# Fitting a minibinder to Abi-alpha

A phenylalanine projects from a helix of the Streptococcus protein Abi-alpha, offering its flat, nonpolar ring to a binding partner. Here that partner is a helical minibinder of 74 residues. Every structure and every change in binding below is a computational prediction rather than an experimental observation.

Target sequence: MITKLLKTPEDEYHDFKPKWHSDNSELVRDILNFVNTIHHEDCYIIFGVSDNGDIIGLEEDSNRKNTETLSDLLHKLYLSTNTQISVKVESISIENKEIDILTIFNTDLVPVYLTRDYKPKGAKGLSSGLIYSRTGAINTPRNESTSFEIINSLFKKHNKLDTSIQEQYKKY

Starting binder: SMLEYFQRKYANLKRDFDNGRITEDYLRRSIKLVDEQYAFLGDPGITKEERVKLNQLMEKYYSLEAKTVEALNQ

Modelled complex:
């Protein structure tokens, strides 16, 4: 799986970053962009990799997190859903360099958005009520929500009203 | 306010649907009109708190619509 992702250009399912975020509000924004999907697949952020898929490694990265640390951060957020954002961090060695794979598990409990502002000390911060969603390889800008069309699709996914198998099977 | 308008419309639709006064098709069309009004609003004047409450209300509208789909499958 990882070998295939490294050879695939960035898309709506995965992103490459040369290092972990130093600003936790930027990390949270990226996770919110990836959890709010109209599709039903898990998403990945791969740290220690250039935009071209070249292995950089994380040996000098002081901002690395593991599953426990990241889950604790996400648990403290005030979110629209009662369900925690489910994540996993796996470290692997490739070409004698270490990279981290952040898996953001798919959920139907979308849209996920902050119900209170999140501004840790020294961070840019995130405003409550904005709905972020990654479409194509493009994240929603910090100070706005994604399009109304995507937002409506997220509510439809939550309520199993998307143009899914259920609607198509009902016609047949 | 806009929030009060959508809250009242939700309450009326839910009451009328629960009491059998409107069809499932009427309810779905009414929710589609709410979507269109919501999409045109792009209102820079709503507060952060109003934005959160409006998002929560939109979830209620879609949850109500989902009940009509379950009823059809029975």
């Amino acid at each position: 799986m990882i070998t295939k992702l490294l050879k695939t250009p960035e898309d709506e399912y995965h992103d490459f970053k040369p290092k972990w975020h130093s600003d936790n509000s930027e990390l949270v924004r990226d996770i919110l962009n990836f959890v709010n999907t109209i599709h039903h697949e898990d998403c990945y952020i791969i740290f220690g990799v250039s935009d071209n898929g070249d292995i950089i490694g994380l040996e000098e990265d002081s901002n690395r997190k593991n599953t426990e640390t990241l889950s604790d951060l996400l648990h403290k957020l005030y979110l629209s859903t009662n369900t925690q954002i489910s994540v996993k961090v796996e470290s692997i060695s490739i070409e004698n360099k270490e990279i981290d794979i952040l898996t953001i598990f798919n959920t139907d409990l979308v849209p996920v958005y902050l119900t209170r502002d999140y501004k840790p000390k020294g961070a840019k911060g995130l405003s409550s009520g904005l709905i972020y969603s990654r479409t194509g390889a493009i994240n929603t800008p910090r100070n706005e929500s994604t399009s109304f069309e995507i937002i409506n699709s997220l509510f439809k996914k939550h309520n199993k009203l998307d143009t899914s198998i259920q609607e198509q099977y009902k016609k047949y | 306010s806009m929030l009060e308008y959508f809250q009242r419309k939700y309450a009326n639709l839910k009451r009328d649907f629960d009491n059998g006064r409107i069809t499932e098709d009427y309810l779905r069309r009414s929710i589609k009109l709410v979507d269109e009004q919501y999409a045109f609003l792009g209102d820079p004047g709503i507060t952060k708190e109003e934005r959160v409450k409006l998002n929560q209300l939109m979830e209620k509208y879609y949850s109500l619509e989902a009940k009509t789909v379950e009823a059809l499958n029975q």

The ring belongs to target Phe155, and Met58, Glu59 and Tyr62 of the binder's third helix gather around it. The early turns of that helix meet target loops bearing Tyr113, Asp117 and Gly129, while the later turns reach target Leu161. The binder's second helix lies against target Phe148.

Each design is made from, and compared with, the working design, meaning the best one so far. Substitutions carry forward only when they improve on it.

## Around Phe155 and its neighbours

Q: What happens with glutamine in place of Glu59 and arginine in place of Ala66?

A: Computed binding goes down sharply. In the starting binder, Glu59 rests against target Phe155 and His158 and hydrogen-bonds to Asn159, while Ala66 meets target Leu161. Removing a charge or crowding the leucine could be responsible, but the variant cannot be placed reliably on the target, and the two effects cannot be separated.

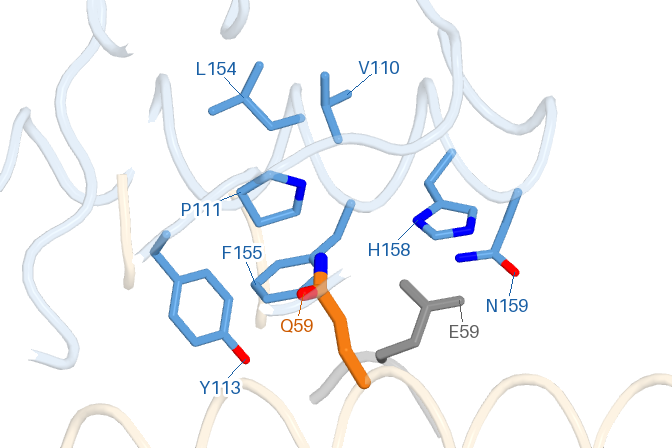
Glutamine (orange) in place of binder Glu59 (gray), overlaid on the earlier pose, with target residues including Phe155, His158 and Asn159 in blue. Throughout, dashed lines are the polar contacts of just the one model drawn; only those that persist from model to model count as bonds in the text.

Q: How about lysine in place of Ala39 and threonine in place of Val52?

A: This pair is predicted to be strongly deleterious. Binder Ala39, on the second helix, touches target Phe148, and Val52, on the third, fits against target Thr115 and Ser128. Both substitutions add polarity at packing positions, which may be why no dependable binding arrangement emerges.

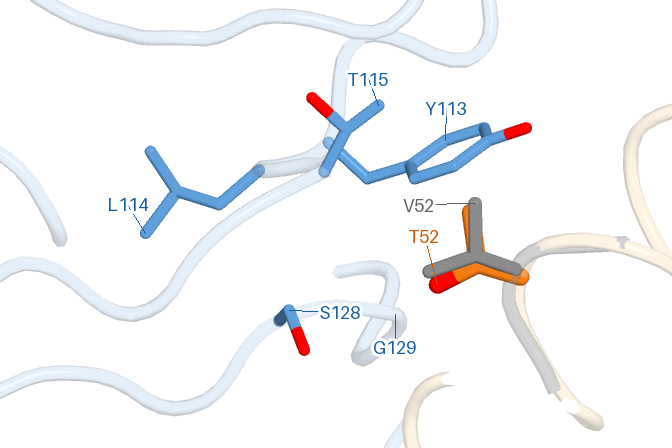
Threonine in place of binder Val52, superimposed on the earlier pose near target Tyr113, Thr115 and Ser128.

Q: What comes of phenylalanine in place of Leu27 and arginine in place of Ser63?

A: The modelled interface improves, and both substitutions enter the working design. Neither side chain at binder position 27, on the second helix, holds a consistent target contact. Arg63 only grazes target Asn159, with which Ser63 makes a backbone hydrogen bond. Binder Tyr5 gains contact with target Phe148, while Glu59 loses its hydrogen bond to target Asn159 and Tyr62 its packing there. These mixed changes do not clearly explain the gain or credit either substitution.

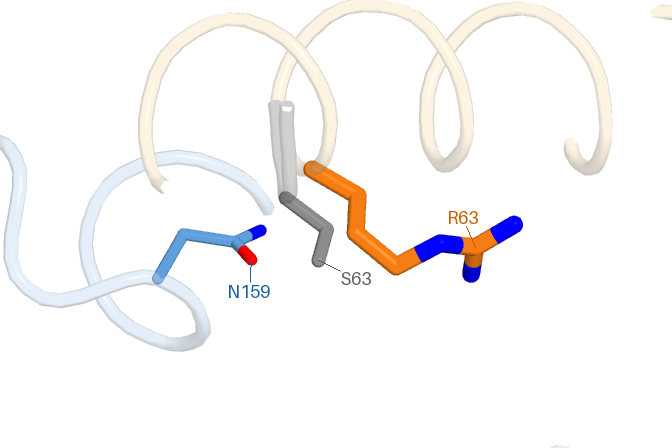
Arginine in place of binder Ser63, beside target Asn159.

Q: What does valine in place of Tyr62 do?

A: The modelled interface deteriorates severely. In the working design, Tyr62 lies against target Asn152, Phe155, Lys156 and Leu161, and also hydrogen-bonds to Asn152. The valine variant finds no convincing position on the target, probably because so short a side chain can neither span that surface nor supply the bond.

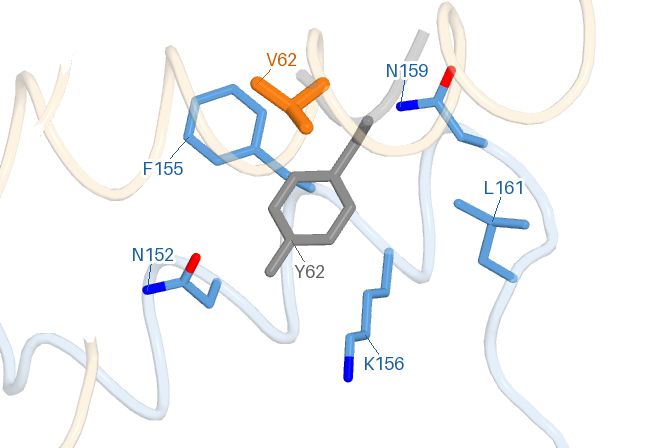
Valine in place of binder Tyr62, laid onto the earlier pose among target Asn152, Phe155, Lys156 and Leu161.

## The rim and the third helix

Q: Does tyrosine in place of Arg8 matter?

A: It is predicted to be neutral. This position on the binder's first helix makes no lasting target contact with either residue, so the new ring seems to have little to work with.

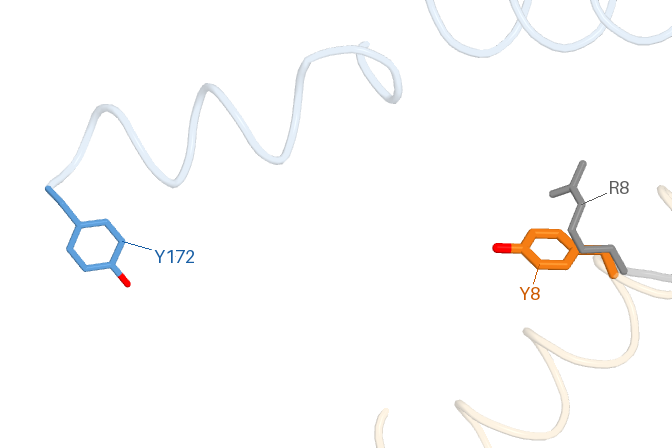
Tyrosine in place of binder Arg8, with target Tyr172.

Q: What is the effect of alanine in place of Val52?

A: Computed binding drops steeply. Binder Val52 sits against target Ser128, a contact alanine fails to keep. The binder shifts, its Tyr5 leaves target Phe148 and Asn152, and its Lys48 stops packing against target Asp117. Valine's extra methyl groups appear to help seat the whole binder.

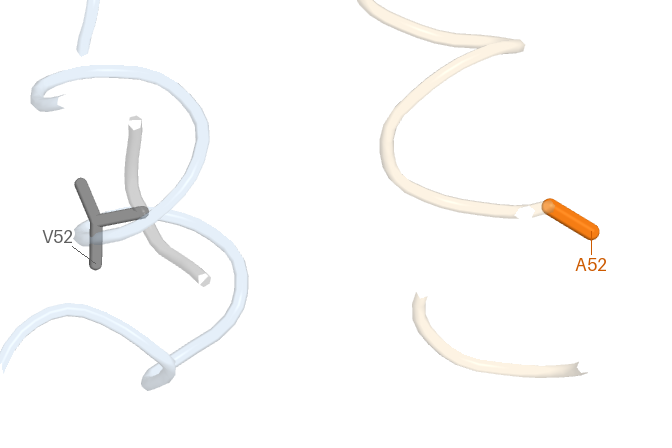
Alanine in place of binder Val52, with the earlier binder overlaid on the new pose.

Q: How does a design fare with arginine in place of Glu59 and aspartate in place of Tyr62?

A: The combination is predicted to be highly deleterious. Both original binder residues cover target Phe155, and without them the model settles on no trustworthy complex. One substitution reverses a charge and the other trades a broad ring for a short acid, so either could disturb this patch.

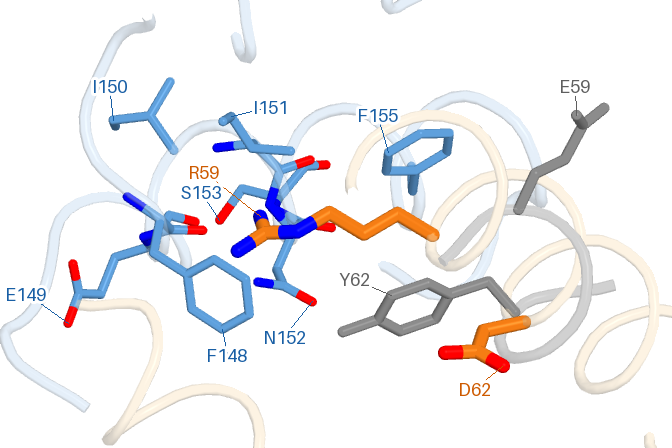
Aspartate in place of binder Tyr62 and arginine in place of Glu59, overlaid on the earlier pose near target Phe148, Asn152 and Phe155.

Q: What about leucine in place of Arg63?

A: Computed binding stays about level. Leucine, like arginine, merely brushes target Asn159, which suggests that the binder does not need a positive charge at this third-helix position. Arg63 remains.

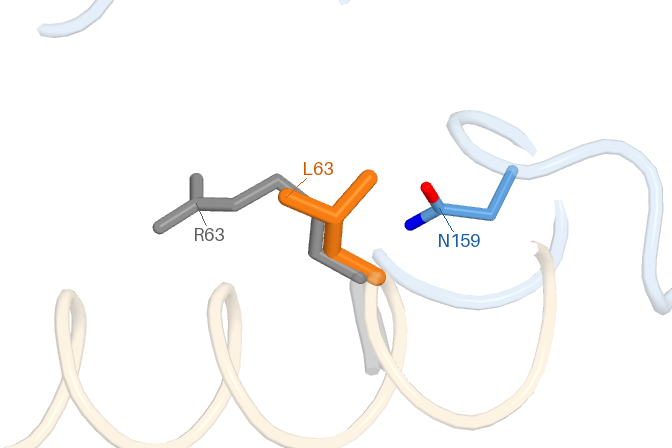
Leucine in place of binder Arg63, next to target Asn159.

Q: What follows from glutamate in place of Gln56?

A: The modelled interface is essentially unchanged. Both residues skim target Tyr113 from the binder's third helix. Their shapes are similar, and so light a contact apparently tolerates the added charge.

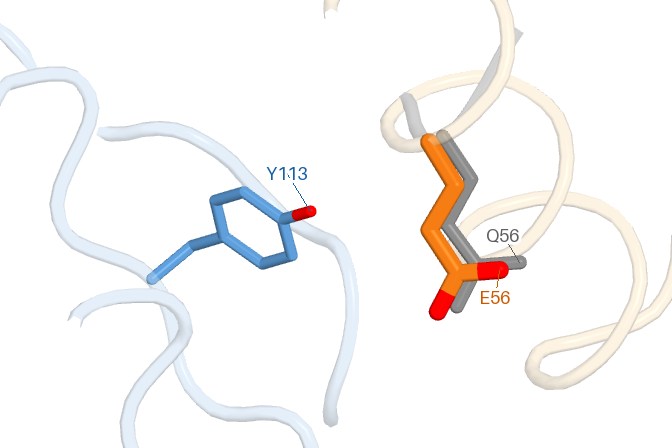
Glutamate in place of binder Gln56, beside target Tyr113.

## From Phe148 across to Leu161

Q: What happens with methionine in place of Phe6 and lysine in place of Arg63?

A: Computed binding goes down a long way. The binder adopts a different pose, losing both the packing of its first-helix Phe6 against target Phe148 and the light touch of position 63 on target Asn159. Since that position tolerates leucine, the missing ring is the likelier cause, though neither substitution is tested alone.

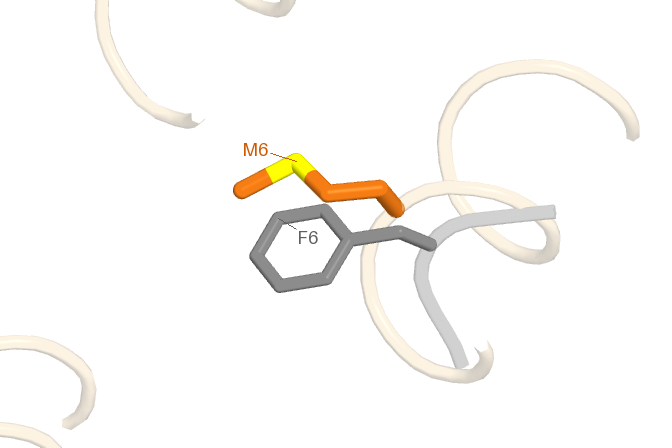
Methionine in place of binder Phe6, with the earlier binder superimposed on the new pose.

Q: How does glutamine in place of Met2 turn out?

A: The prediction is neutral. Near the start of the binder's first helix, glutamine leans on target Phe148 as methionine does. A flexible side chain of similar length seems sufficient here, even with a polar tip.

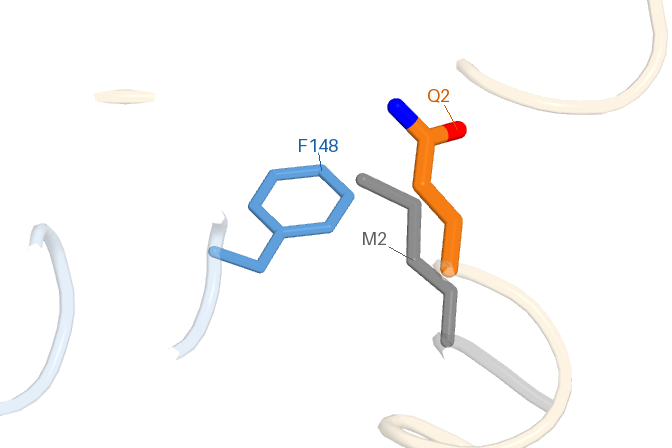
Glutamine in place of binder Met2, by target Phe148.

Q: What does lysine in place of Glu59 do?

A: The modelled interface deteriorates greatly. Binder Glu59 lies against target Phe155, whereas the lysine variant has no well-defined placement. Lysine also has a hydrocarbon stem to offer the ring, so the reversed charge or greater length may be the trouble.

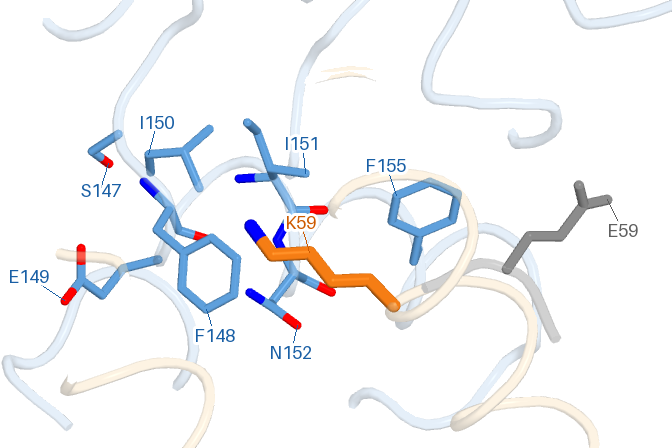
Lysine in place of binder Glu59, laid onto the earlier pose with target Phe148, Ile151, Asn152 and Phe155.

Q: How about tryptophan in place of Arg8 and isoleucine in place of Asn55?

A: Together they are predicted to be severely deleterious. Binder Arg8 has no regular target partner, but Asn55, on the third helix, nestles against target Tyr113 and Ile131 and hydrogen-bonds to the Gly129 backbone. The variant cannot be positioned with confidence. Isoleucine, which branches close to the backbone, may fit poorly, although tryptophan could also contribute.

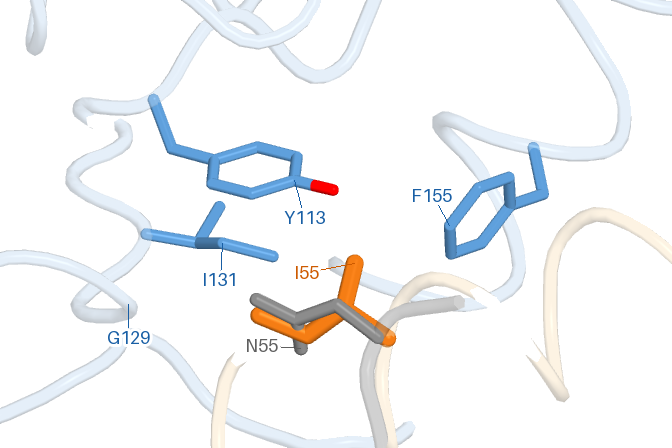
Isoleucine in place of binder Asn55, among target Tyr113, Gly129, Ile131 and Phe155.

Q: What results from alanine in place of Val52 together with aspartate in place of Glu65?

A: Computed binding falls heavily. In the working design, Val52 meets target Ser128 and Glu65 reaches target Leu161. With both shortened, the complex is left uncertain. Alanine alone already causes a large predicted loss, so this says little about aspartate.

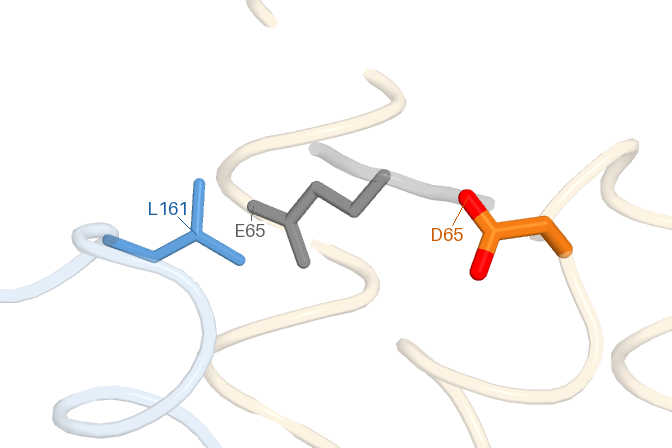
Aspartate in place of binder Glu65, overlaid on the earlier pose beside target Leu161.

Q: What comes of phenylalanine in place of Arg8?

A: Computed binding holds steady. Like tyrosine before it, phenylalanine finds no persistent target contact, and the arginine it replaces has none to lose.

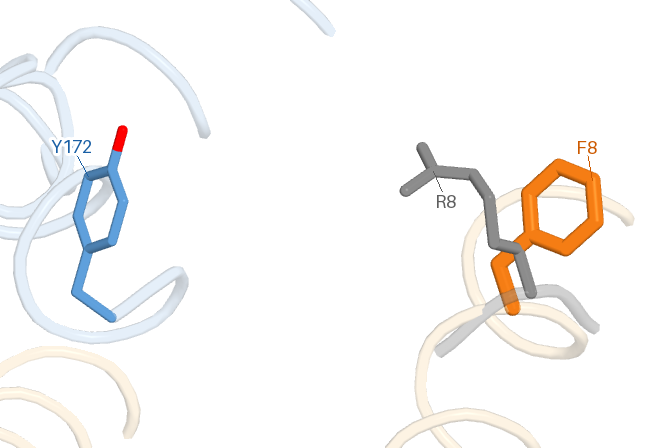
Phenylalanine in place of binder Arg8, with target Tyr172.

## Near Ile151, Ile131 and Leu161

Q: Does phenylalanine in place of Tyr38 matter?

A: Computed binding goes up substantially, and Phe38 joins the working design. Tyr38, on the binder's second helix, touches target Phe148 in the starting design but by this stage has no stable contact. Phenylalanine settles against target Phe148, Ile151 and Asn152. Only a hydroxyl is removed, and since burying an unpaired hydroxyl is costly, its absence plausibly lets the ring enter this largely nonpolar patch.

The binder also shifts. Its Val52 regains target Thr115, while Met2 and Tyr5 leave target Phe148 and Tyr5 gives up a hydrogen bond to target Asn152.

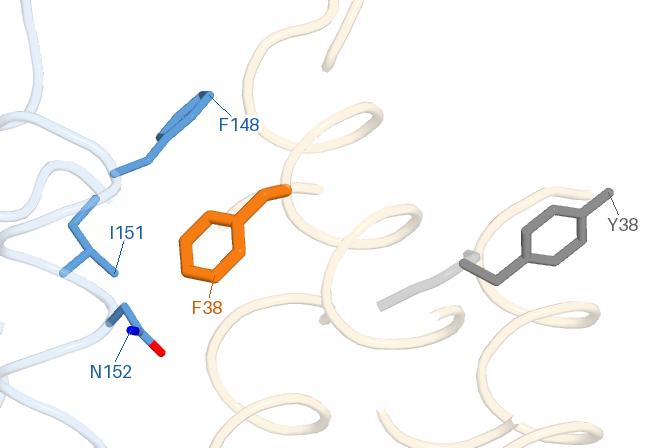
Phenylalanine in place of binder Tyr38 near target Phe148, Ile151 and Asn152, with the earlier binder laid onto the new pose.

Q: What is the effect of leucine in place of Asn55?

A: It is predicted to be beneficial and is carried forward. Binder Asn55 touches target Tyr113 and hydrogen-bonds to the Gly129 backbone. Leucine gives up that bond but packs against target Tyr113, Gly129, Ile131 and Phe155, while binder Arg51 picks up a bond to the Gly129 backbone. The pocket thus seems to gain a nonpolar occupant without leaving the loop unpaired. Leucine branches farther from the backbone than isoleucine, which may help, but the isoleucine design also carries Trp8 and lacks Phe38.

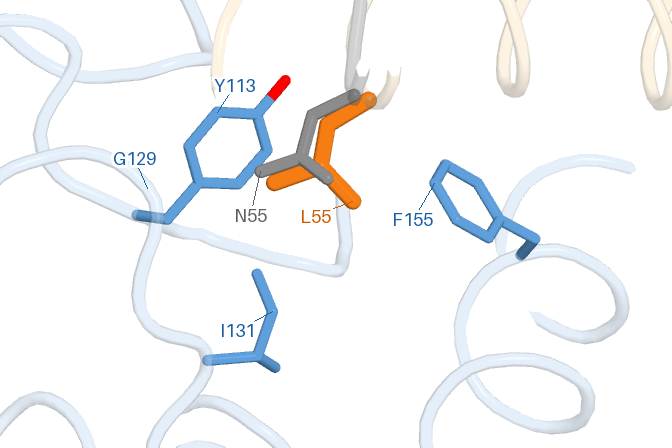
Leucine in place of binder Asn55, among target Tyr113, Gly129, Ile131 and Phe155.

Q: What about methionine in place of Val69?

A: The modelled interface neither improves nor deteriorates appreciably. Late in the binder's third helix, both residues make only glancing contact with target Leu161, so the extra reach appears to go unused. Val69 stays.

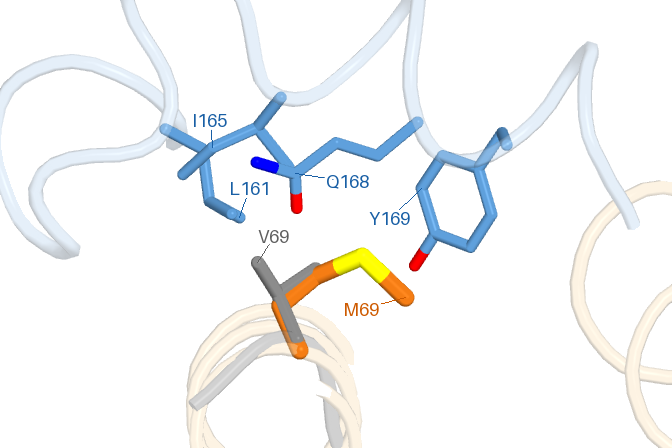
Methionine in place of binder Val69, with target Leu161, Ile165, Gln168 and Tyr169.

## The whole interface

The best design overall carries phenylalanine in place of Leu27, phenylalanine in place of Tyr38, leucine in place of Asn55 and arginine in place of Ser63. Its computed binding is far better than that of the starting design, and its interface is predicted with confidence.

Final binder: SMLEYFQRKYANLKRDFDNGRITEDYFRRSIKLVDEQFAFLGDPGITKEERVKLLQLMEKYYRLEAKTVEALNQ

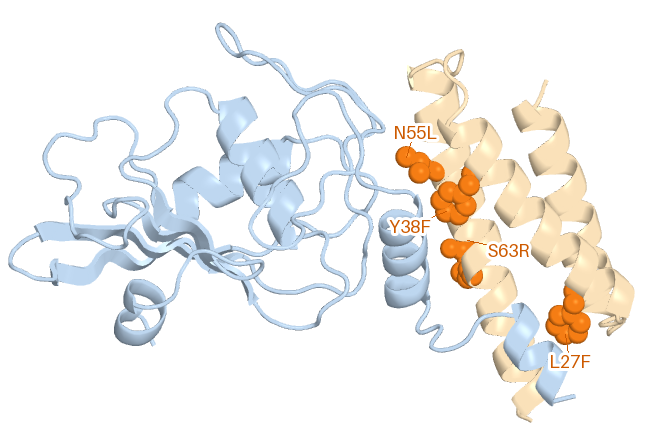
The final complex, with the target pale blue, the binder pale orange and the side chains that differ from the start as orange spheres.

The predictions favor a binder that covers this target's nonpolar patches with closely fitting side chains. The clearest cases are phenylalanine at binder position 38, against target Phe148 and Ile151, and leucine at 55, among target Tyr113, Ile131 and Phe155. Tyrosine at 62 supplies both a ring against target Phe155 and a hydrogen bond to Asn152. In the final model, binder Phe27, Leu41 and Met58 add packing against target Tyr169, Phe148 and Phe155 respectively, and Glu65 and Ala66 meet target Leu161, though none of these is tested alone.

Along the target's loops, the models favor keeping binder Val52 against Thr115 and Ser128. Nearby, binder Lys48 forms a salt bridge with target Asp117, and binder Arg51 hydrogen-bonds to the backbone of target Ser128 and Gly129, although neither is ever varied. Glutamate is the favored residue at binder position 59, beside target Phe155, His158 and Asn159, and every design replacing it fares much worse.

The predictions argue against shrinking binder Val52 or Tyr62, putting a positive charge at 59, or keeping the hydroxyl at 38. The single substitutions at binder positions 2, 8, 56, 63 and 69 change little, so the modelled gains lie mainly in the fit against the surface from target Phe148 through Phe155 to Tyr113.